# Designing a minibinder against the copper chaperone PCu(A)C

A methionine on a β-strand, with a histidine and a second methionine nearby, marks this site on the copper chaperone PCu(A)C from Thermaceae. Loops and several arginines surround it. The binder is a helical protein of 71 residues. All structures and outcomes here are computed predictions, and none comes from a laboratory measurement.

Target sequence (possibly a single domain): MRWTALLVLMGVALAQPLRLEQGWVRRVPGDVTAAYMVLYNPGDRPVRIVGASSPIASRVEFHQTTRGGHDHHADLSAMRRVAALVVPARGRLEVLPGGYHLMLYGLREKNPRPLQEGQRVAITLRLEGGGSVTFSLPVETR

Starting binder: MDIDLFFDLKNLKGDEKSYSKIAYKVMEILEKKAKTPETRKLLKKVEKYFATGYYEDFLDEVEEAMKLLAQ

Co-folded model of the target and the binder:
Amino acid sequence: MRWTALLVLMGVALAQPLRLEQGWVRRVPGDVTAAYMVLYNPGDRPVRIVGASSPIASRVEFHQTTRGGHDHHADLSAMRRVAALVVPARGRLEVLPGGYHLMLYGLREKNPRPLQEGQRVAITLRLEGGGSVTFSLPVETR
Amino acid sequence: MDIDLFFDLKNLKGDEKSYSKIAYKVMEILEKKAKTPETRKLLKKVEKYFATGYYEDFLDEVEEAMKLLAQ
Repeated sequence: MRWTALLVLMGVALAQPLRLEQGWVRRVPGDVTAAYMVLYNPGDRPVRIVGASSPIASRVEFHQTTRGGHDHHADLSAMRRVAALVVPARGRLEVLPGGYHLMLYGLREKNPRPLQEGQRVAITLRLEGGGSVTFSLPVETR
Repeated sequence: MDIDLFFDLKNLKGDEKSYSKIAYKVMEILEKKAKTPETRKLLKKVEKYFATGYYEDFLDEVEEAMKLLAQ
């Protein structure tokens, strides 16, 4: 009997708590841009996203667009900062123009040249309760 | 002067890719010209509107910036 001949290395691929279904970083020449994505939660509990970071930005914030600011040209009161994003159990969160935004600040400090079309940008999302997920998003003119 | 590009931007409708290219070019011009604290503050507002897709507010803020820079 050759028990010592059976060496099984089991790599357990941990399921990611969130899947990226689409996403991009808006191409801009300036110091501020936004990242957009659609996140799917295959799990049976909501996932709360409590922070984000990227090597291309000194700071990342979550913002939400409110209806009504469109009719008033005084300032950016149509957007407000939010502390967390929630992806429902077995559901999706849309972070898309006209709704939620991941605002990326300090691009000039972090990047020696402007973002280029098709450049891949890492976005790390920090989850409530610990852990994180990182996605690679293309820079796109849209 | 860059005023022709700005008017092209204000008249552009229905083609988001063409709009984004023109808006990017307008932003490049504003980045170069905003040298004073007053114009830098206005530029930061314009950058945020452009980044988030508030295009109507973006155009109004760009017009205000162009007026300041033209003197």

Initially, the binder's second helix lies against the target's Pro29 loop, while the end of its third helix meets the target's Met79, His101 and Met103. Each variant is made from, and compared with, the incumbent, meaning the best design so far. Changes always refer to the binder.

## 1. Tyr54→Glu and Glu56→Leu

With Tyr54→Glu and Glu56→Leu, predicted affinity holds about level, and the starting design stays. In the loop after helix 3, Glu54 preserves the tyrosine's hydrogen bond to target Thr65 but loses contact with target Met79. In helix 4, Leu56 gives up a marginal touch on target His73. New contacts from helix 2 may offset the losses.

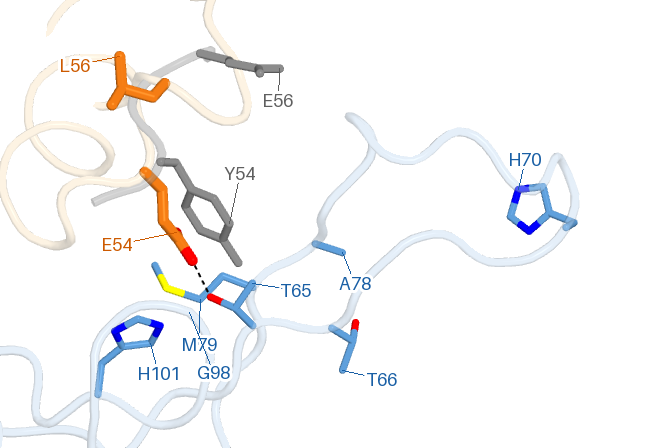
Tyr54→Glu and Glu56→Leu near target Thr65, His70 and Met79, with old side chains gray, new ones orange and target residues blue. Only one of the repeated predictions is pictured each time, with dashes for its possible hydrogen bonds; the description keeps to bonds found in a majority of the models.

## 2. Lys48→Glu and Gly53→Gln

Pairing Lys48→Glu with Gly53→Gln raises predicted affinity, giving a new incumbent. In helix 3, Lys48 lay against target Leu76 and Met103. Glu48 keeps Met103 and trades Leu76 for Tyr105, whose hydroxyl is a natural hydrogen-bond partner for a carboxylate. In the loop, Gln53 reaches target Arg26 and Pro97, where glycine made no lasting contact. Either change could contribute.

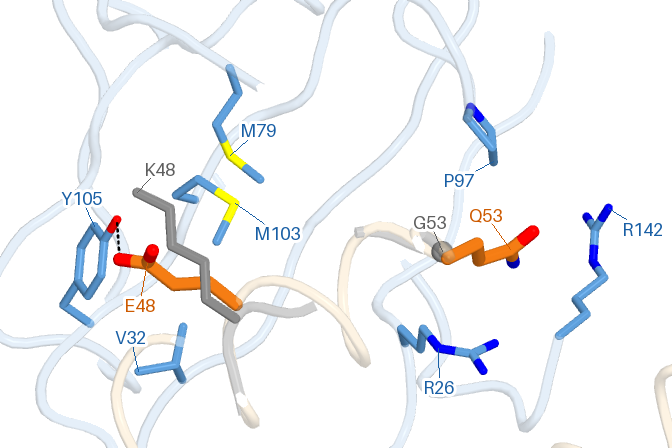
Lys48→Glu and Gly53→Gln with target Arg26, Pro97, Met103 and Tyr105.

## 3. Glu48→Asn

Glu48→Asn lowers predicted affinity and is discarded. The shorter, neutral side chain loses target Tyr105, hydrogen bond included, and rests against target Leu76 and Met103, much as lysine did. The binder's Glu47 also loses its hydrogen bond to the backbone of target Val32. This suggests that glutamate's reach and charge matter at position 48.

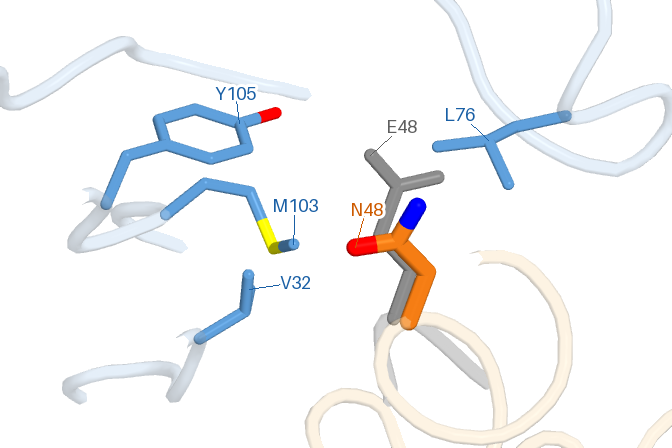
Glu48→Asn beside target Leu76, Met103 and Tyr105.

## 4. Glu56→Gln

Predicted affinity rises with Glu56→Gln, which is carried forward. Glutamate only grazes target His70 and His72, and glutamine only grazes His72. The change removes a negative charge from helix 4 at nearly constant size, but the contacts do not explain the gain.

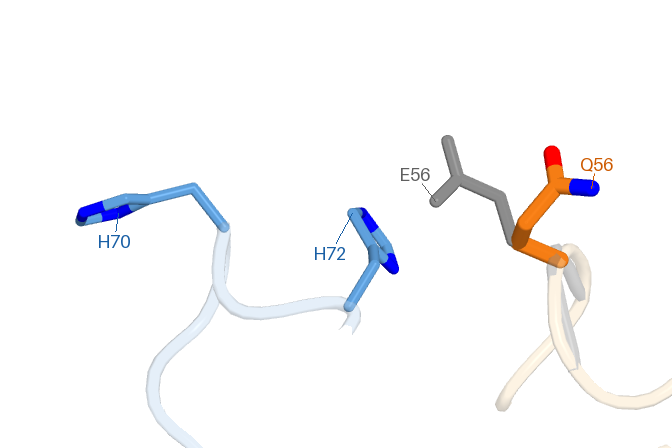
Glu56→Gln near target His70 and His72.

## 5. Phe50→Leu

After Phe50→Leu, predicted affinity falls, so phenylalanine stays. This helix 3 position keeps its backbone hydrogen bond to target Arg26 but loses target Val28. The binder shifts, breaking hydrogen bonds from its Ala51 and Tyr54 to target Tyr36 and Thr65, respectively. The larger, flat ring probably helps seat the helix.

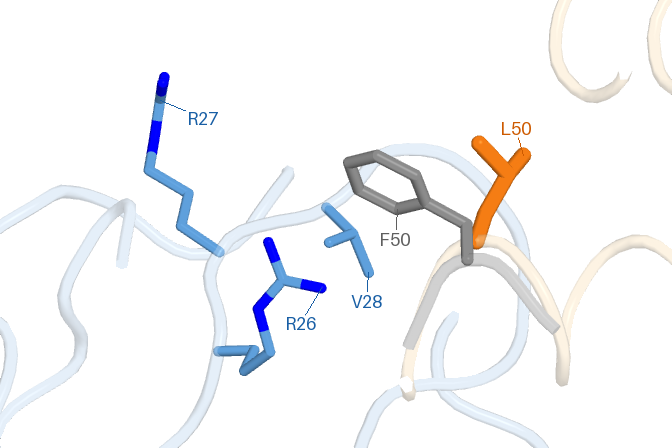
Phe50→Leu beside target Arg26 and Val28.

## 6. Glu31→Arg and Ala51→Val

Glu31→Arg with Ala51→Val brings a steep fall in predicted affinity, and neither is kept. In helix 2, Glu31 formed a salt bridge with target Arg108, which arginine abandons, plausibly through charge repulsion. In helix 3, Val51 retains alanine's contacts with target Thr33 and Tyr36 and adds Met103, but the binder moves. Crowding by the branched side chain is another possible cause.

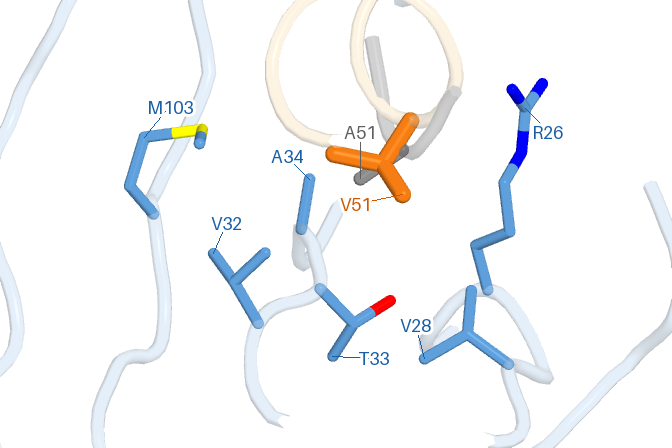
Ala51→Val among target Val32, Thr33, Ala34 and Met103.

## 7. Met27→Asp and Ala51→Phe

Combining Met27→Asp and Ala51→Phe makes predicted affinity fall sharply, and the incumbent stands. The binder cannot be placed reliably, so the new contacts are unknown. Aspartate puts a charge where Met27, in helix 2, covered the nonpolar target Pro29. Phenylalanine may be too large for alanine's place against target Thr33.

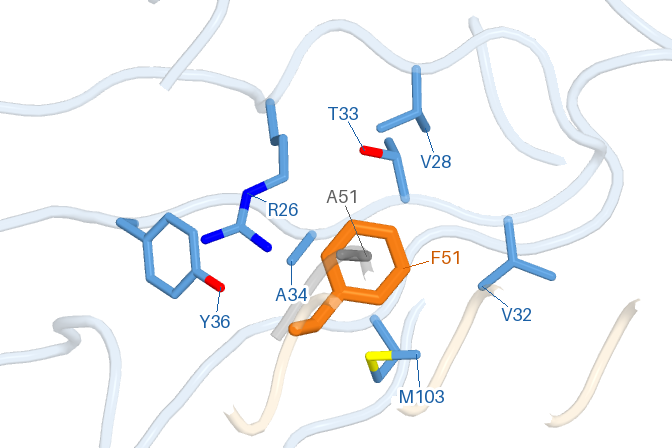
Ala51→Phe with target Thr33, Tyr36 and Met103.

## 8. Tyr54→Asp and Leu69→Ile

Tyr54→Asp and Leu69→Ile leave predicted affinity essentially unchanged and are not adopted. Tyr54 hydrogen-bonded to target Thr65 and leaned on Ala78 and His101, whereas aspartate merely brushes Thr65 and Met79. Position 69, in helix 4, stays clear of the target. As in variant 1, the tyrosine looks replaceable despite its contacts.

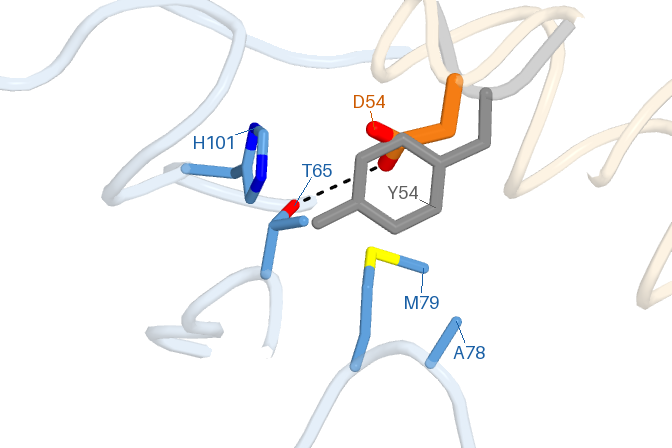
Tyr54→Asp near target Thr65, Ala78, Met79 and His101.

## 9. Gln53→Ala and Asp57→Tyr

With Gln53→Ala and Asp57→Tyr, predicted affinity falls, and the pair is dropped. Ala53 makes a backbone hydrogen bond to target Arg26 but lacks glutamine's packing against Arg26 and Pro97. In helix 4, Tyr57 exchanges a salt bridge to target Arg67 for contact with His70. The binder also shifts, and either change could be responsible.

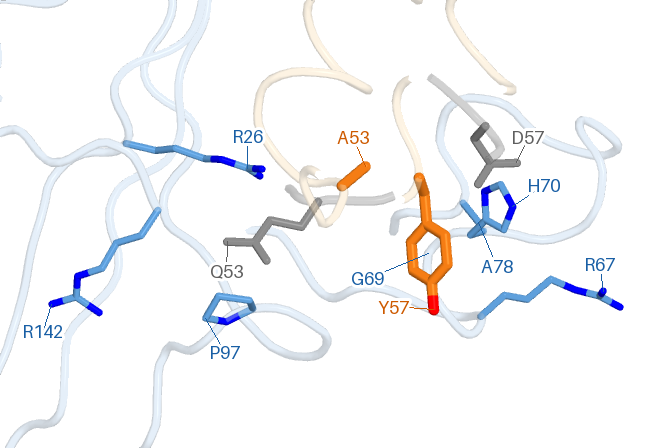
Gln53→Ala and Asp57→Tyr with target Arg26, Arg67, His70 and Pro97.

## 10. Ala51→Tyr and Tyr54→Phe

Predicted affinity falls heavily under Ala51→Tyr and Tyr54→Phe, so both are set aside. No dependable bound arrangement emerges. Phe54 lacks the hydroxyl for bonding to target Thr65, but variant 8 lost that bond at little apparent cost. The likelier cause is a bulky ring at position 51, next to target Thr33.

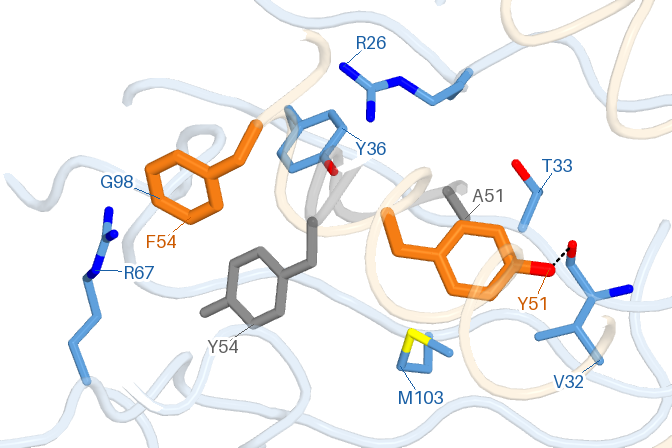
Ala51→Tyr and Tyr54→Phe with target Thr33, Tyr36, Arg67 and Met103.

## 11. Ala51→Gly and Gln53→Arg

Ala51→Gly together with Gln53→Arg produces a large fall in predicted affinity, leaving the incumbent in place. The binder's placement is again uncertain. Glycine removes the methyl group near target Thr33 and may loosen helix 3. Arginine brings positive charge to where glutamine met target Arg26. Their effects cannot be separated.

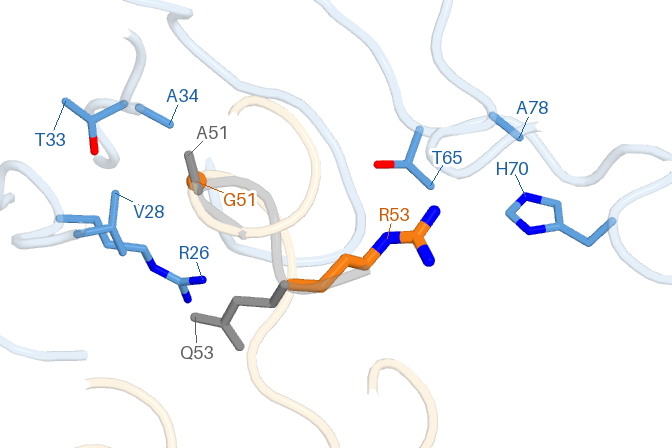
Ala51→Gly and Gln53→Arg with target Arg26, Thr33 and Thr65.

## 12. Asp57→Lys

The charge reversal Asp57→Lys makes little difference to predicted affinity, and aspartate is retained. The salt bridge to target Arg67 gives way to one with target Asp75. With both charges available on these target loops, either kind of side chain can apparently find a partner.

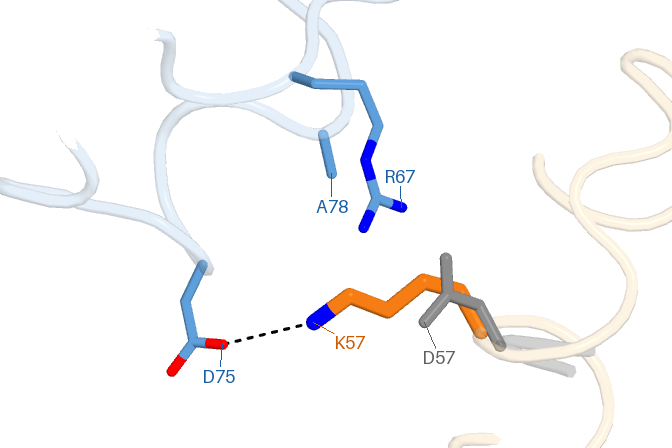
Asp57→Lys with target Arg67 and Asp75.

## 13. Tyr24→Ser and Glu31→Met

Tyr24→Ser and Glu31→Met make predicted affinity rise, and this variant becomes the incumbent. Both lie in helix 2. Serine only skims target Pro29, which tyrosine rested against. Met31 gives up the salt bridge to target Arg108 but stays in contact, as a flexible nonpolar chain can along an arginine. Contacts are lost elsewhere too, so the interface offers no clear explanation or way to divide the credit.

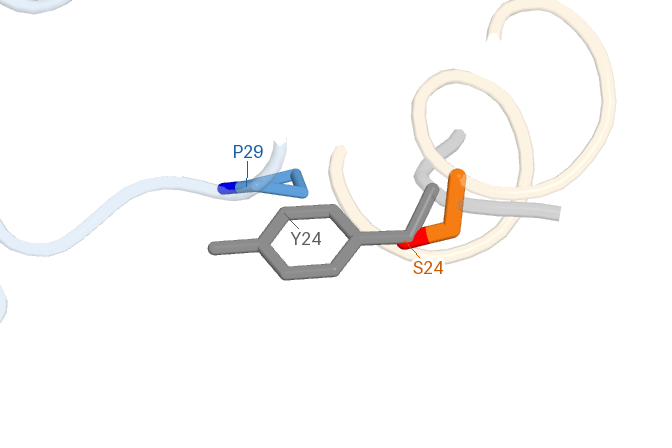
Tyr24→Ser beside target Pro29, with the old binder laid onto the new pose.

## 14. Leu5→Glu and Thr52→Val

Leu5→Glu plus Thr52→Val sends predicted affinity far down, and neither is kept. Position 5, in helix 1, has no lasting target contact, though a charge there could disturb the fold. Thr52, ending helix 3, nestles against target Met79, His101 and Met103. Valine, which has a methyl in place of the hydroxyl, loses Met79.

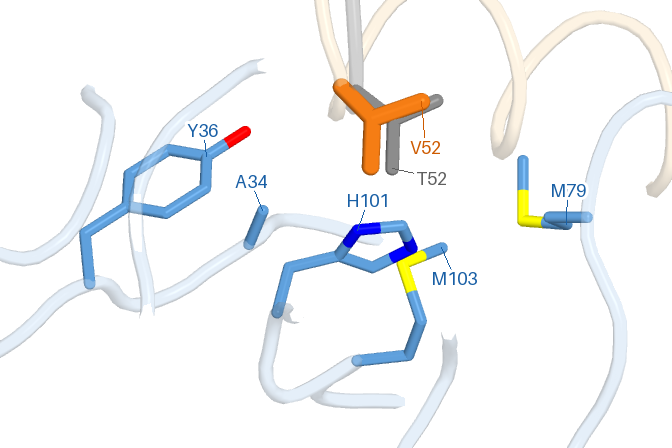
Thr52→Val among target Met79, His101 and Met103.

## 15. Gly14→Lys and Thr52→Val

With Gly14→Lys and Thr52→Val, predicted affinity falls markedly, so the incumbent remains. Loop position 14 stays off the target, although the nearby binder Glu16 loses its salt bridge to target Arg26. Val52 keeps all of threonine's neighbours here, so lost packing at that position cannot be the general explanation.

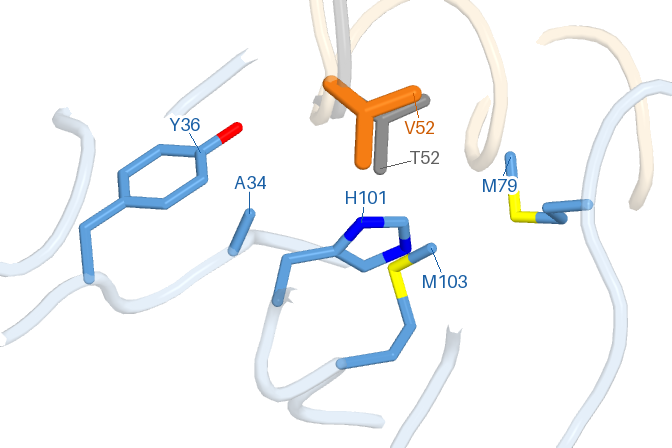
Thr52→Val with target Tyr36, Met79, His101 and Met103.

## 16. Lys44→Ile and Thr52→Val

Lys44→Ile alongside Thr52→Val lowers predicted affinity and is passed over. In helix 3, isoleucine removes a positive charge close to target Arg59 and lightly touches target Tyr105. Val52 loses target Met79. Any relief of repulsion seems too small to compensate.

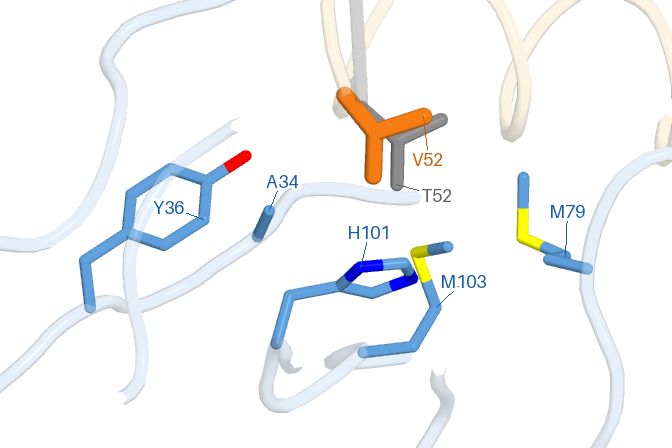
Thr52→Val beside target Ala34, Met79, His101 and Met103.

## 17. Ser20→Asp and Thr52→Val

For Ser20→Asp with Thr52→Val, predicted affinity falls, and both are discarded. In helix 2, Ser20 only grazed target Pro29, while Asp20 takes over the salt bridge to target Arg26 from binder Glu16. Val52 loses target Met103. Valine is never tested alone, but its presence in variants 14 to 17 suggests that threonine's hydroxyl matters, perhaps because it suits the polar target His101.

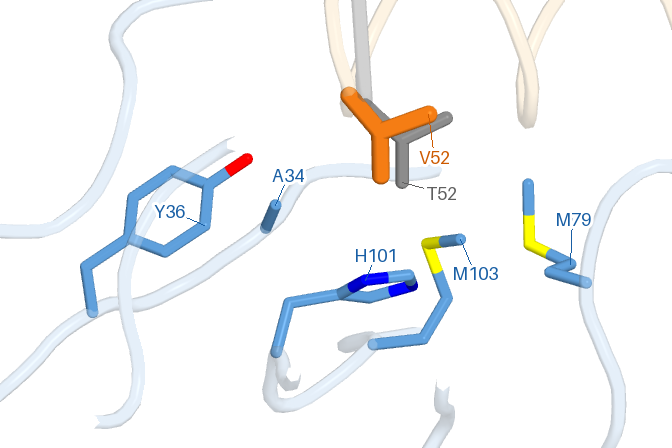
Thr52→Val facing target Met79, His101 and Met103.

## The resulting design

Variant 13 is the best overall, with predicted affinity far above the start and a confidently modelled interface. It carries Tyr24→Ser, Glu31→Met, Lys48→Glu, Gly53→Gln and Glu56→Gln.

Final binder: MDIDLFFDLKNLKGDEKSYSKIASKVMEILMKKAKTPETRKLLKKVEEYFATQYYQDFLDEVEEAMKLLAQ

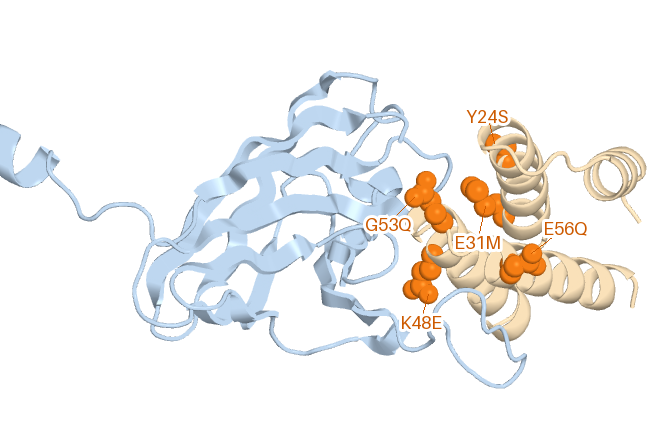
The whole final complex, with the target pale blue, the binder pale orange and side chains that differ from the start as orange spheres.

## What this target wants

The predictions favor an interface centred on the end of binder helix 3. They prefer glutamate at position 48 to bond with target Tyr105, and phenylalanine at 50 against target Val28. They also favor alanine at 51 beside target Thr33 and threonine at 52 among target Met79, His101 and Met103, though those positions were only changed in pairs.

Around this centre, the best model has binder Glu16 and Gln53 at target Arg26, binder Met27 on target Pro29, and binder Glu47 and Met31 at target Arg108. Glutamine is preferred to glutamate at 56, and serine at 24 is favored in combination with Met31. Position 54 tolerates acidic residues, and 57 accepts either charge.

The predictions argue against asparagine at 48, leucine at 50, glycine or bulkier residues at 51, and valine at 52. Positive charge at 31 or 53, facing the target's arginines, and aspartate at 27 are also suspect, although each was tried only alongside a change at 51.